# Shaping a nanobody against a sigma factor

The surface this nanobody covers is built from helices of a Bacillaceae sigma factor, and it mixes nonpolar side chains with charged and polar ones. Structures and outcomes alike come from computer modelling, so every statement about binding is a prediction rather than a measurement.

Target sequence: MKGPNHKLIQKAIKGNKKAFEQLIMKHHEQMYRTAFLYVRNKEDALDIVQEATYQALVSIHTLKNPEYFMTWFTKIIIRCSGQVIEKRKMLCR

Starting nanobody: QVQLQESGGGLVQAGGSLRLSCAVSGIDISHVGIYWYRQAPGKQRELVAIIKILGGTEYADSAKGRFTISRDNTKNTVYLQMDNLKPEDTAVYYCNAKRRGIDYWGQGTQVTVSS

The two are predicted to dock like this:
């Protein structure tokens, strides 16, 4: 029933900074690949991952069910990707 | 209002060292990634080093083993320690923060390495 990162996610939800860092490090490549699908630019994708990591840091305590961590975090990445895309459109108009 | 101010550039002999500073105001450096770029005359700006939000670092191949990026969160300042400098390192060095697709740049600091 529980995923392989369940304990780590629970610790991160409760405010354990090392657990959060380990969790993010485990998923960094996946996060980068997801961001890259939206922006197709290496530096923008890295920027999105940094922004999404900050948003996750300040909001992971609101995650009710550790088993939804990946879906929850992916939604943050997509939202941050959209913000970068919208800013680039405004600069290029 | 986000501001970045580079300092510590100058003239140095090959093999020497310099420490660049990037003093940041208007944003907490523990909440963003901070990037060092450089631009030599006639060349495109290139990434040199990154310090990520969680403290991890990455380096361009040209900088690995010679440059070290670090930060002091209490001073809201990022550093680039540059050792074993080469004439090829001559450039204007810029620090950069990115937030939601907006780039914030410092004015740059000139580094000149003489042979």
């Amino acid at each position: 029933m529980k995923g392989p990162n369940h304990k780590l996610i629970q610790k991160a939800i409760k405010g354990n900074k090392k657990a959060f860092e380990q969790l993010i490090m485990k998923h960094h490549e996946q996060m980068y690949r997801t961001a890259f699908l939206y922006v197709r630019n290496k530096e923008d994708a890295l920027d999105i991952v940094q922004e999404a990591t900050y948003q996750a840091l300040v909001s992971i305590h609101t995650l009710k069910n550790p088993e939804y961590f990946m879906t929850w975090f992916t939604k943050i990445i997509i939202r941050c990707s959209g913000q970068v895309i919208e800013k680039r459109k405004m600069l290029c108009r | 209002q986000v501001q970045l101010q580079e300092s510590g550039g100058g003239l140095v002999q090959a093999g020497g060292s310099l420490r660049l500073s990037c003093a940041v105001s208007g944003i907490d450096i523990s909440h963003v990634g901070i990037y060092w770029y450089r631009q030599a005359p006639g060349k495109q700006r290139e990434l040199v080093a990154i310090i990520k939000i969680l403290g991890g670092t990455e380096y361009a191949d040209s900088a690995k083993g010679r440059f070290t990026i670090s930060r002091d969160n209490t001073k809201n300042t990022v550093y680039l320690q540059m050792d074993n400098l080469k004439p090829e390192d001559t450039a204007v060095y810029y620090c950069n923060a990115k937030r939601r697709g907006i780039d914030y740049w410092g004015q740059g600091t000139q580094v000149t390495v003489s042979s």

Residues are numbered sequentially along each chain, not by an antibody scheme. At the start, the binder's CDR2 loop lies against target residues including E21, I24, Q50 and T53, while CDR3 meets target D47, E51 and Y54. Each candidate is made from the current lead, the best design so far, and compared with it. All mutations are in the binder.

## I53->M

Would you keep the I53->M variant or drop it?

Result: Keep it; predicted binding improves, and it becomes the current lead.

In CDR2, isoleucine and methionine both make a backbone hydrogen bond to target Q50 and rest against target T53 and Y54. Methionine trades packing on Q50 for contact with target L57. Its longer, flexible side chain probably helps by reaching that nonpolar neighbor.

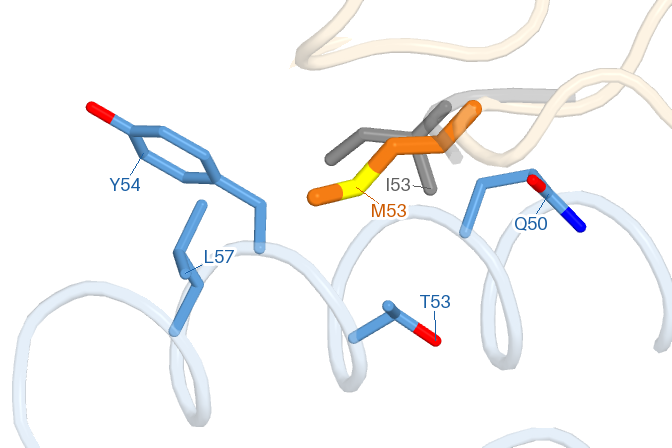
I53->M beside target Q50, T53, Y54 and L57, with the old side chain in gray, the new one in orange and target residues in blue. Dashes in these pictures mark polar contacts in a single prediction; the text counts only contacts that most of the models share.

## K52->F + L54->F + G101->L

Briefly, what does K52->F + L54->F + G101->L do to binding?

Result: It improves predicted binding, and all three mutations carry forward.

In CDR2, binder F52 gives up lysine's hydrogen bond to target H28 but adds target L46 and V49 to its packing on Q50. Binder F54 keeps leucine's contacts with target E21, I24, M25 and T53 and adds H28 and V49. In CDR3, L101 retains a backbone hydrogen bond to target K87 and now lies against target E51 and Q83. Burying more nonpolar surface is a plausible explanation, though no single mutation can take the credit.

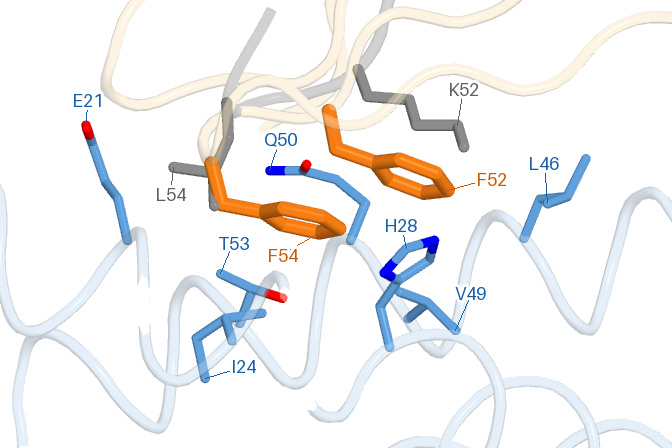
K52->F and L54->F among target E21, I24, H28, L46, V49, Q50 and T53.

## Y35->H

Does the Y35->H variant gain or lose affinity for the target?

Result: It loses predicted affinity and is set aside.

Binder Y35, in CDR1, both hydrogen-bonds to target D47 and leans against it. Histidine bonds to target Q50 instead. The shorter ring seems unable to replace tyrosine's double hold on the aspartate.

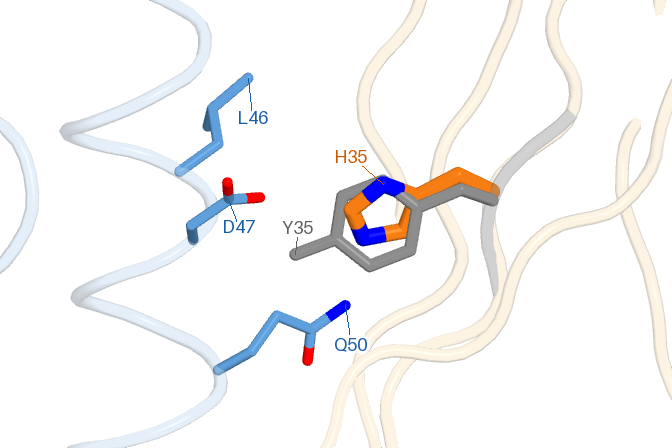
Y35->H near target L46, D47 and Q50.

## V32->P + F52->Y + F54->Y

Does V32->P + F52->Y + F54->Y leave binding unchanged?

Result: No, predicted binding falls sharply, so the current lead stays.

In CDR1, proline loses valine's faint contact with target Q50. Both new tyrosines touch target H28, and the one at binder position 54 hydrogen-bonds to it. However, both lose target V49, and position 54 also loses target T53. Hydroxyl groups may suit this largely nonpolar patch poorly, or proline may distort CDR1; this candidate cannot separate the two.

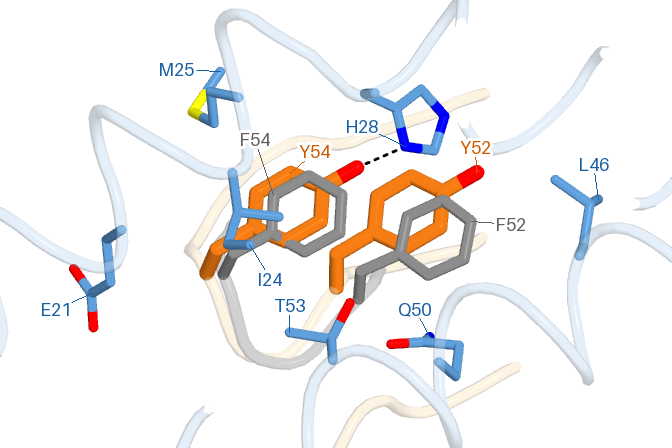
F52->Y and F54->Y with target E21, I24, M25, H28, L46, Q50 and T53.

## F54->P

Would you expect F54->P to help this binder engage the target?

Result: No, it should greatly hinder engagement, and it is dropped.

Proline still meets target E21, I24, M25 and T53 but falls short of H28 and V49. Its small ring probably leaves the site underfilled, and it may also constrain the CDR2 backbone.

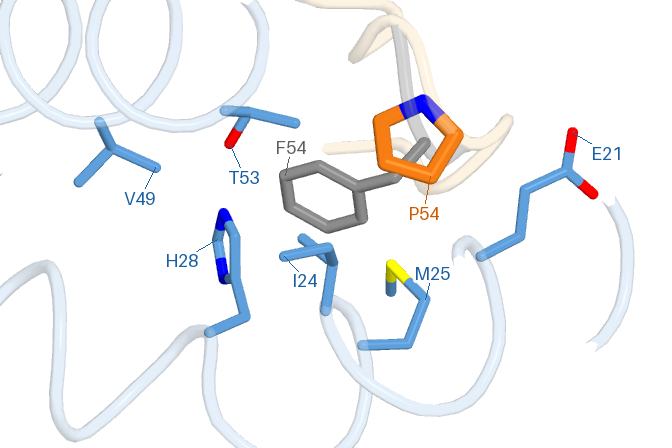
F54->P against target E21, I24, M25, H28, V49 and T53.

## G33->N

What's the binding verdict on G33->N?

Result: Unfavorable; modelled binding is weaker, and glycine stays.

Binder G33, in CDR1, only grazes target Q50, whereas asparagine packs against it and makes a backbone hydrogen bond. But the binder shifts on the target: its Y35 loses its hold on target D47, and its S30 loses a backbone bond to target K17. There may be no room for a side chain here without displacing other contacts.

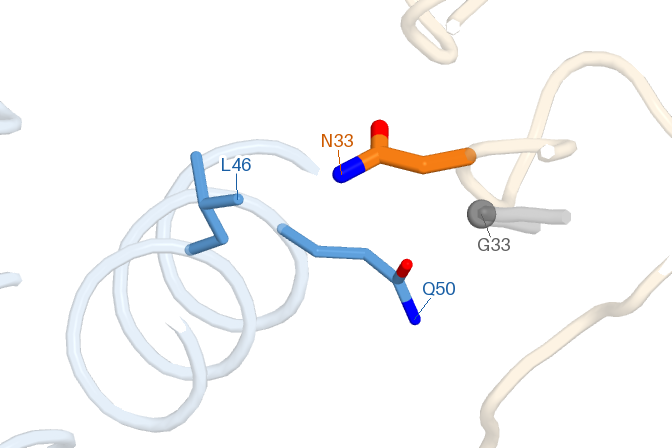
G33->N near target L46 and Q50.

## D103->T

Would you keep the D103->T variant or drop it?

Result: Either way; predicted binding barely shifts. The current lead retains D103.

This CDR3 aspartate forms a salt bridge with target K87, while threonine makes no lasting contact. A new salt bridge between binder K98 and target D47 may compensate, or the original pair may simply contribute little.

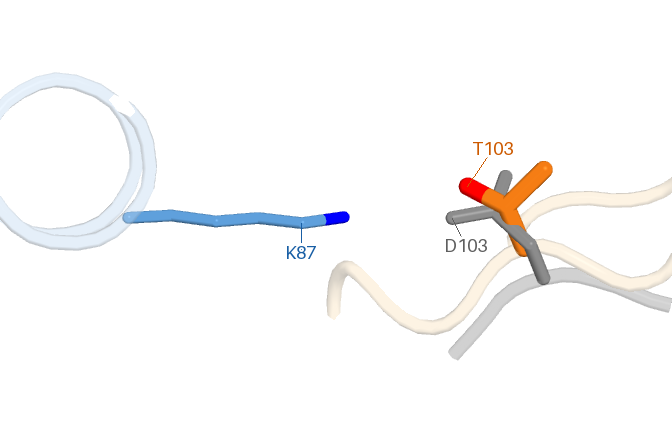
D103->T beside target K87.

## H31->S

Briefly, how does H31->S affect binding?

Result: It improves predicted binding, and this candidate becomes the current lead.

In CDR1, histidine brushes target K17, Q50, Y54 and L57, while serine brushes only Q50 and Y54. Removing a bulky, loosely engaged ring might let the loop settle, but the contacts do not explain the gain.

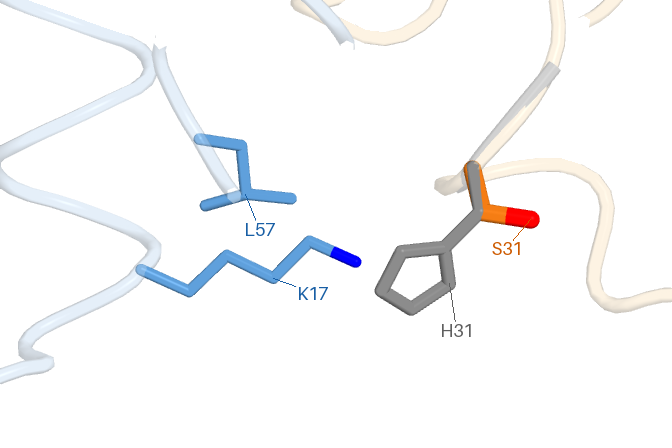
H31->S with target K17 and L57.

## F54->N

Does the F54->N variant gain or lose affinity?

Result: It loses a great deal of predicted affinity and is discarded.

Asparagine holds on to target E21 and I24 but loses M25, H28, V49 and T53. A small polar amide is probably a poor substitute for a broad ring against these mostly nonpolar surfaces. A new hydrogen bond from binder E58 to target H28 does not make up the difference.

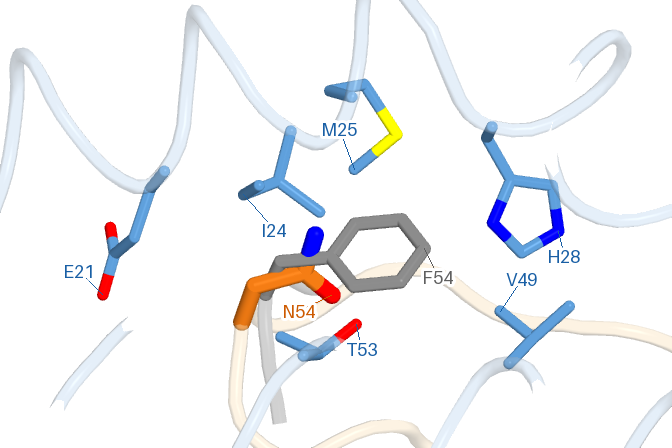
F54->N facing target E21, I24, M25, H28, V49 and T53.

## I50->R

Does I50->R leave binding unchanged?

Result: No, computed binding goes down steeply, and isoleucine stays.

Binder I50, in CDR2, lightly touches target L46. Arginine packs against L46 and forms a salt bridge with target E43, which looks attractive in isolation. Yet binder L47 loses target E43, binder F52 loses target V49, and binder M53 loses its packing on target Q50. The long, charged side chain seems to unsettle its neighbors.

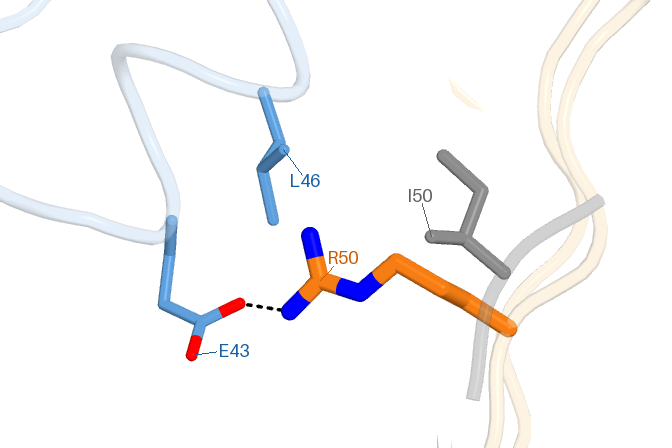
I50->R beside target E43 and L46.

## V32->G

Would you expect V32->G to help the binder engage?

Result: No, it should hinder engagement severely, so it is not kept.

Both residues only skim target Q50, so direct contact does not explain the loss. Elsewhere, binder S30 loses a hydrogen bond to target K17, and binder F52 loses target V49. Valine may support the shape of CDR1, which glycine would leave more flexible.

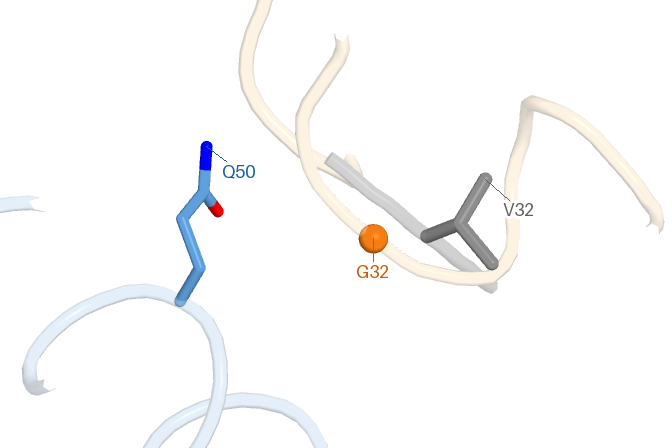
V32->G near target Q50.

## E58->T

What's the binding verdict on E58->T?

Result: Indifferent; predicted binding shows no real change, and the current lead keeps E58.

Glutamate and threonine both rest on target L46 from this CDR2 position. The negative charge therefore appears dispensable, as does the backbone hydrogen bond from binder Y59 to target K42, which this candidate loses.

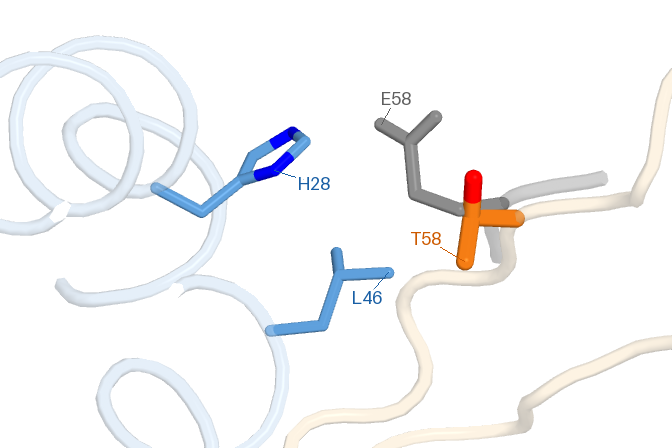
E58->T with target H28 and L46.

## F54->W

Would you keep the F54->W variant or drop it?

Result: Drop it; predicted binding suffers badly.

Tryptophan touches the same target residues as phenylalanine, so its own contacts do not account for the outcome. Nearby, binder F52 loses target V49, and binder E58 loses target L46. The larger ring may crowd the site and keep the rest of CDR2 from seating closely.

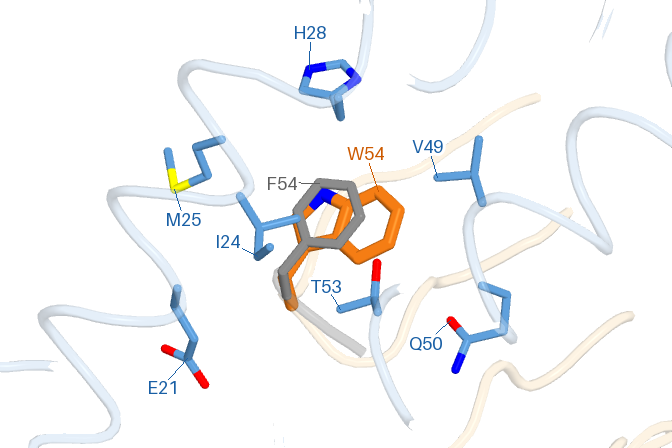
F54->W among target E21, I24, M25, H28, V49, Q50 and T53.

## F52->W

Briefly, what does F52->W do to binding?

Result: It strongly impairs predicted binding, and F52 stays.

Tryptophan keeps target V49 and Q50 but exchanges L46 for H28. Binder E58 also loses target L46, and binder L47 loses target E43. The extra bulk probably fits poorly, loosening this side of the interface.

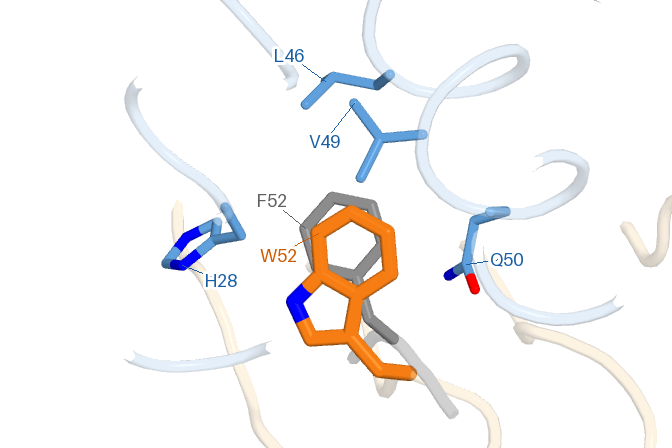
F52->W against target H28, L46, V49 and Q50.

## S31->T

Does the S31->T variant gain or lose affinity?

Result: Neither; predicted affinity is about the same, and serine remains.

Threonine keeps serine's glancing contacts with target Q50 and Y54 and adds one with target K17. This position seems to tolerate an extra methyl group without profiting from it.

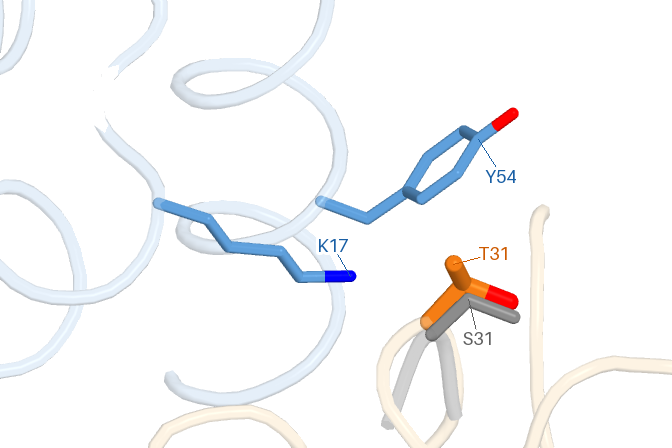
S31->T near target K17 and Y54.

## S31->L + M53->I + I102->V

Does S31->L + M53->I + I102->V leave binding unchanged?

Result: No, modelled binding goes down, and none of the three is kept.

Binder L31 only brushes target Y54 and L57, and neither residue at CDR3 position 102 makes lasting contact. Isoleucine at binder position 53 keeps the backbone bond to target Q50 but loses methionine's packing on Q50 and target L57. That agrees with the earlier advantage of methionine, although the other mutations may share the cost.

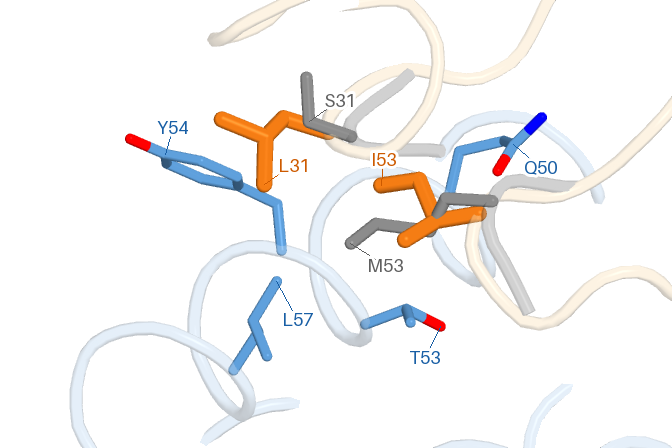
M53->I and S31->L with target Q50, T53, Y54 and L57.

## R100->N

Would you expect R100->N to help the binder engage?

Result: Yes, it should help, and the mutation joins the current lead.

In CDR3, both residues make a backbone hydrogen bond to target E51 and lie against target Y54. Asparagine adds a hydrogen bond to target Q55. Its short amide seems better placed for that polar partner than arginine's long, charged side chain.

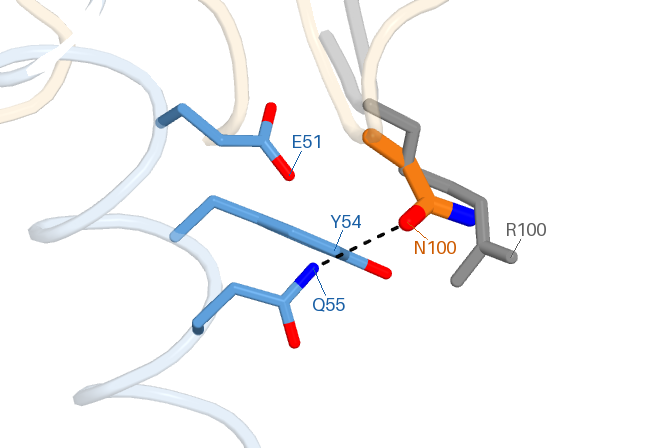
R100->N beside target E51, Y54 and Q55.

## The resulting design

The best design overall carries H31->S + K52->F + I53->M + L54->F + R100->N + G101->L. It is predicted to bind far better than the starting nanobody, and its interface is modelled with confidence.

Final nanobody: QVQLQESGGGLVQAGGSLRLSCAVSGIDISSVGIYWYRQAPGKQRELVAIIFMFGGTEYADSAKGRFTISRDNTKNTVYLQMDNLKPEDTAVYYCNAKRNLIDYWGQGTQVTVSS

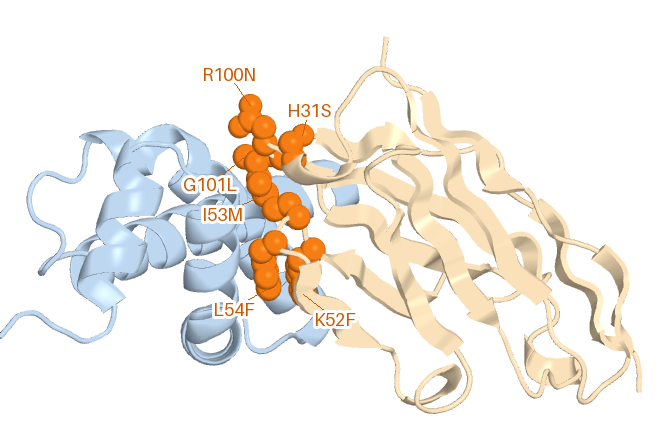
The whole final complex, with the target in pale blue, the binder in pale orange and side chains that differ from the start as orange spheres.

## What this target wants from a binder

The predictions favor a closely fitted nonpolar core in CDR2. Binder F54 covers target E21, I24, M25, H28, V49 and T53, binder F52 covers target L46, V49 and Q50, and binder M53 reaches target L57. Size appears to matter as much as chemistry: tryptophan fares much worse than either phenylalanine, as do proline and asparagine at binder position 54.

Around that core, they favor binder Y35 against target D47 and binder N100 bonding to target E51 and Q55. Binder L101 adds packing on target E51 and Q83, though it is never tested alone. In CDR1, they prefer a small polar residue at position 31, valine at 32 and glycine at 33. The charges at binder positions 58 and 103 look optional.

The predictions argue against oversized or undersized residues in the core, glycine at binder position 32, and new polar contacts that come at the expense of existing packing, as with arginine at binder position 50.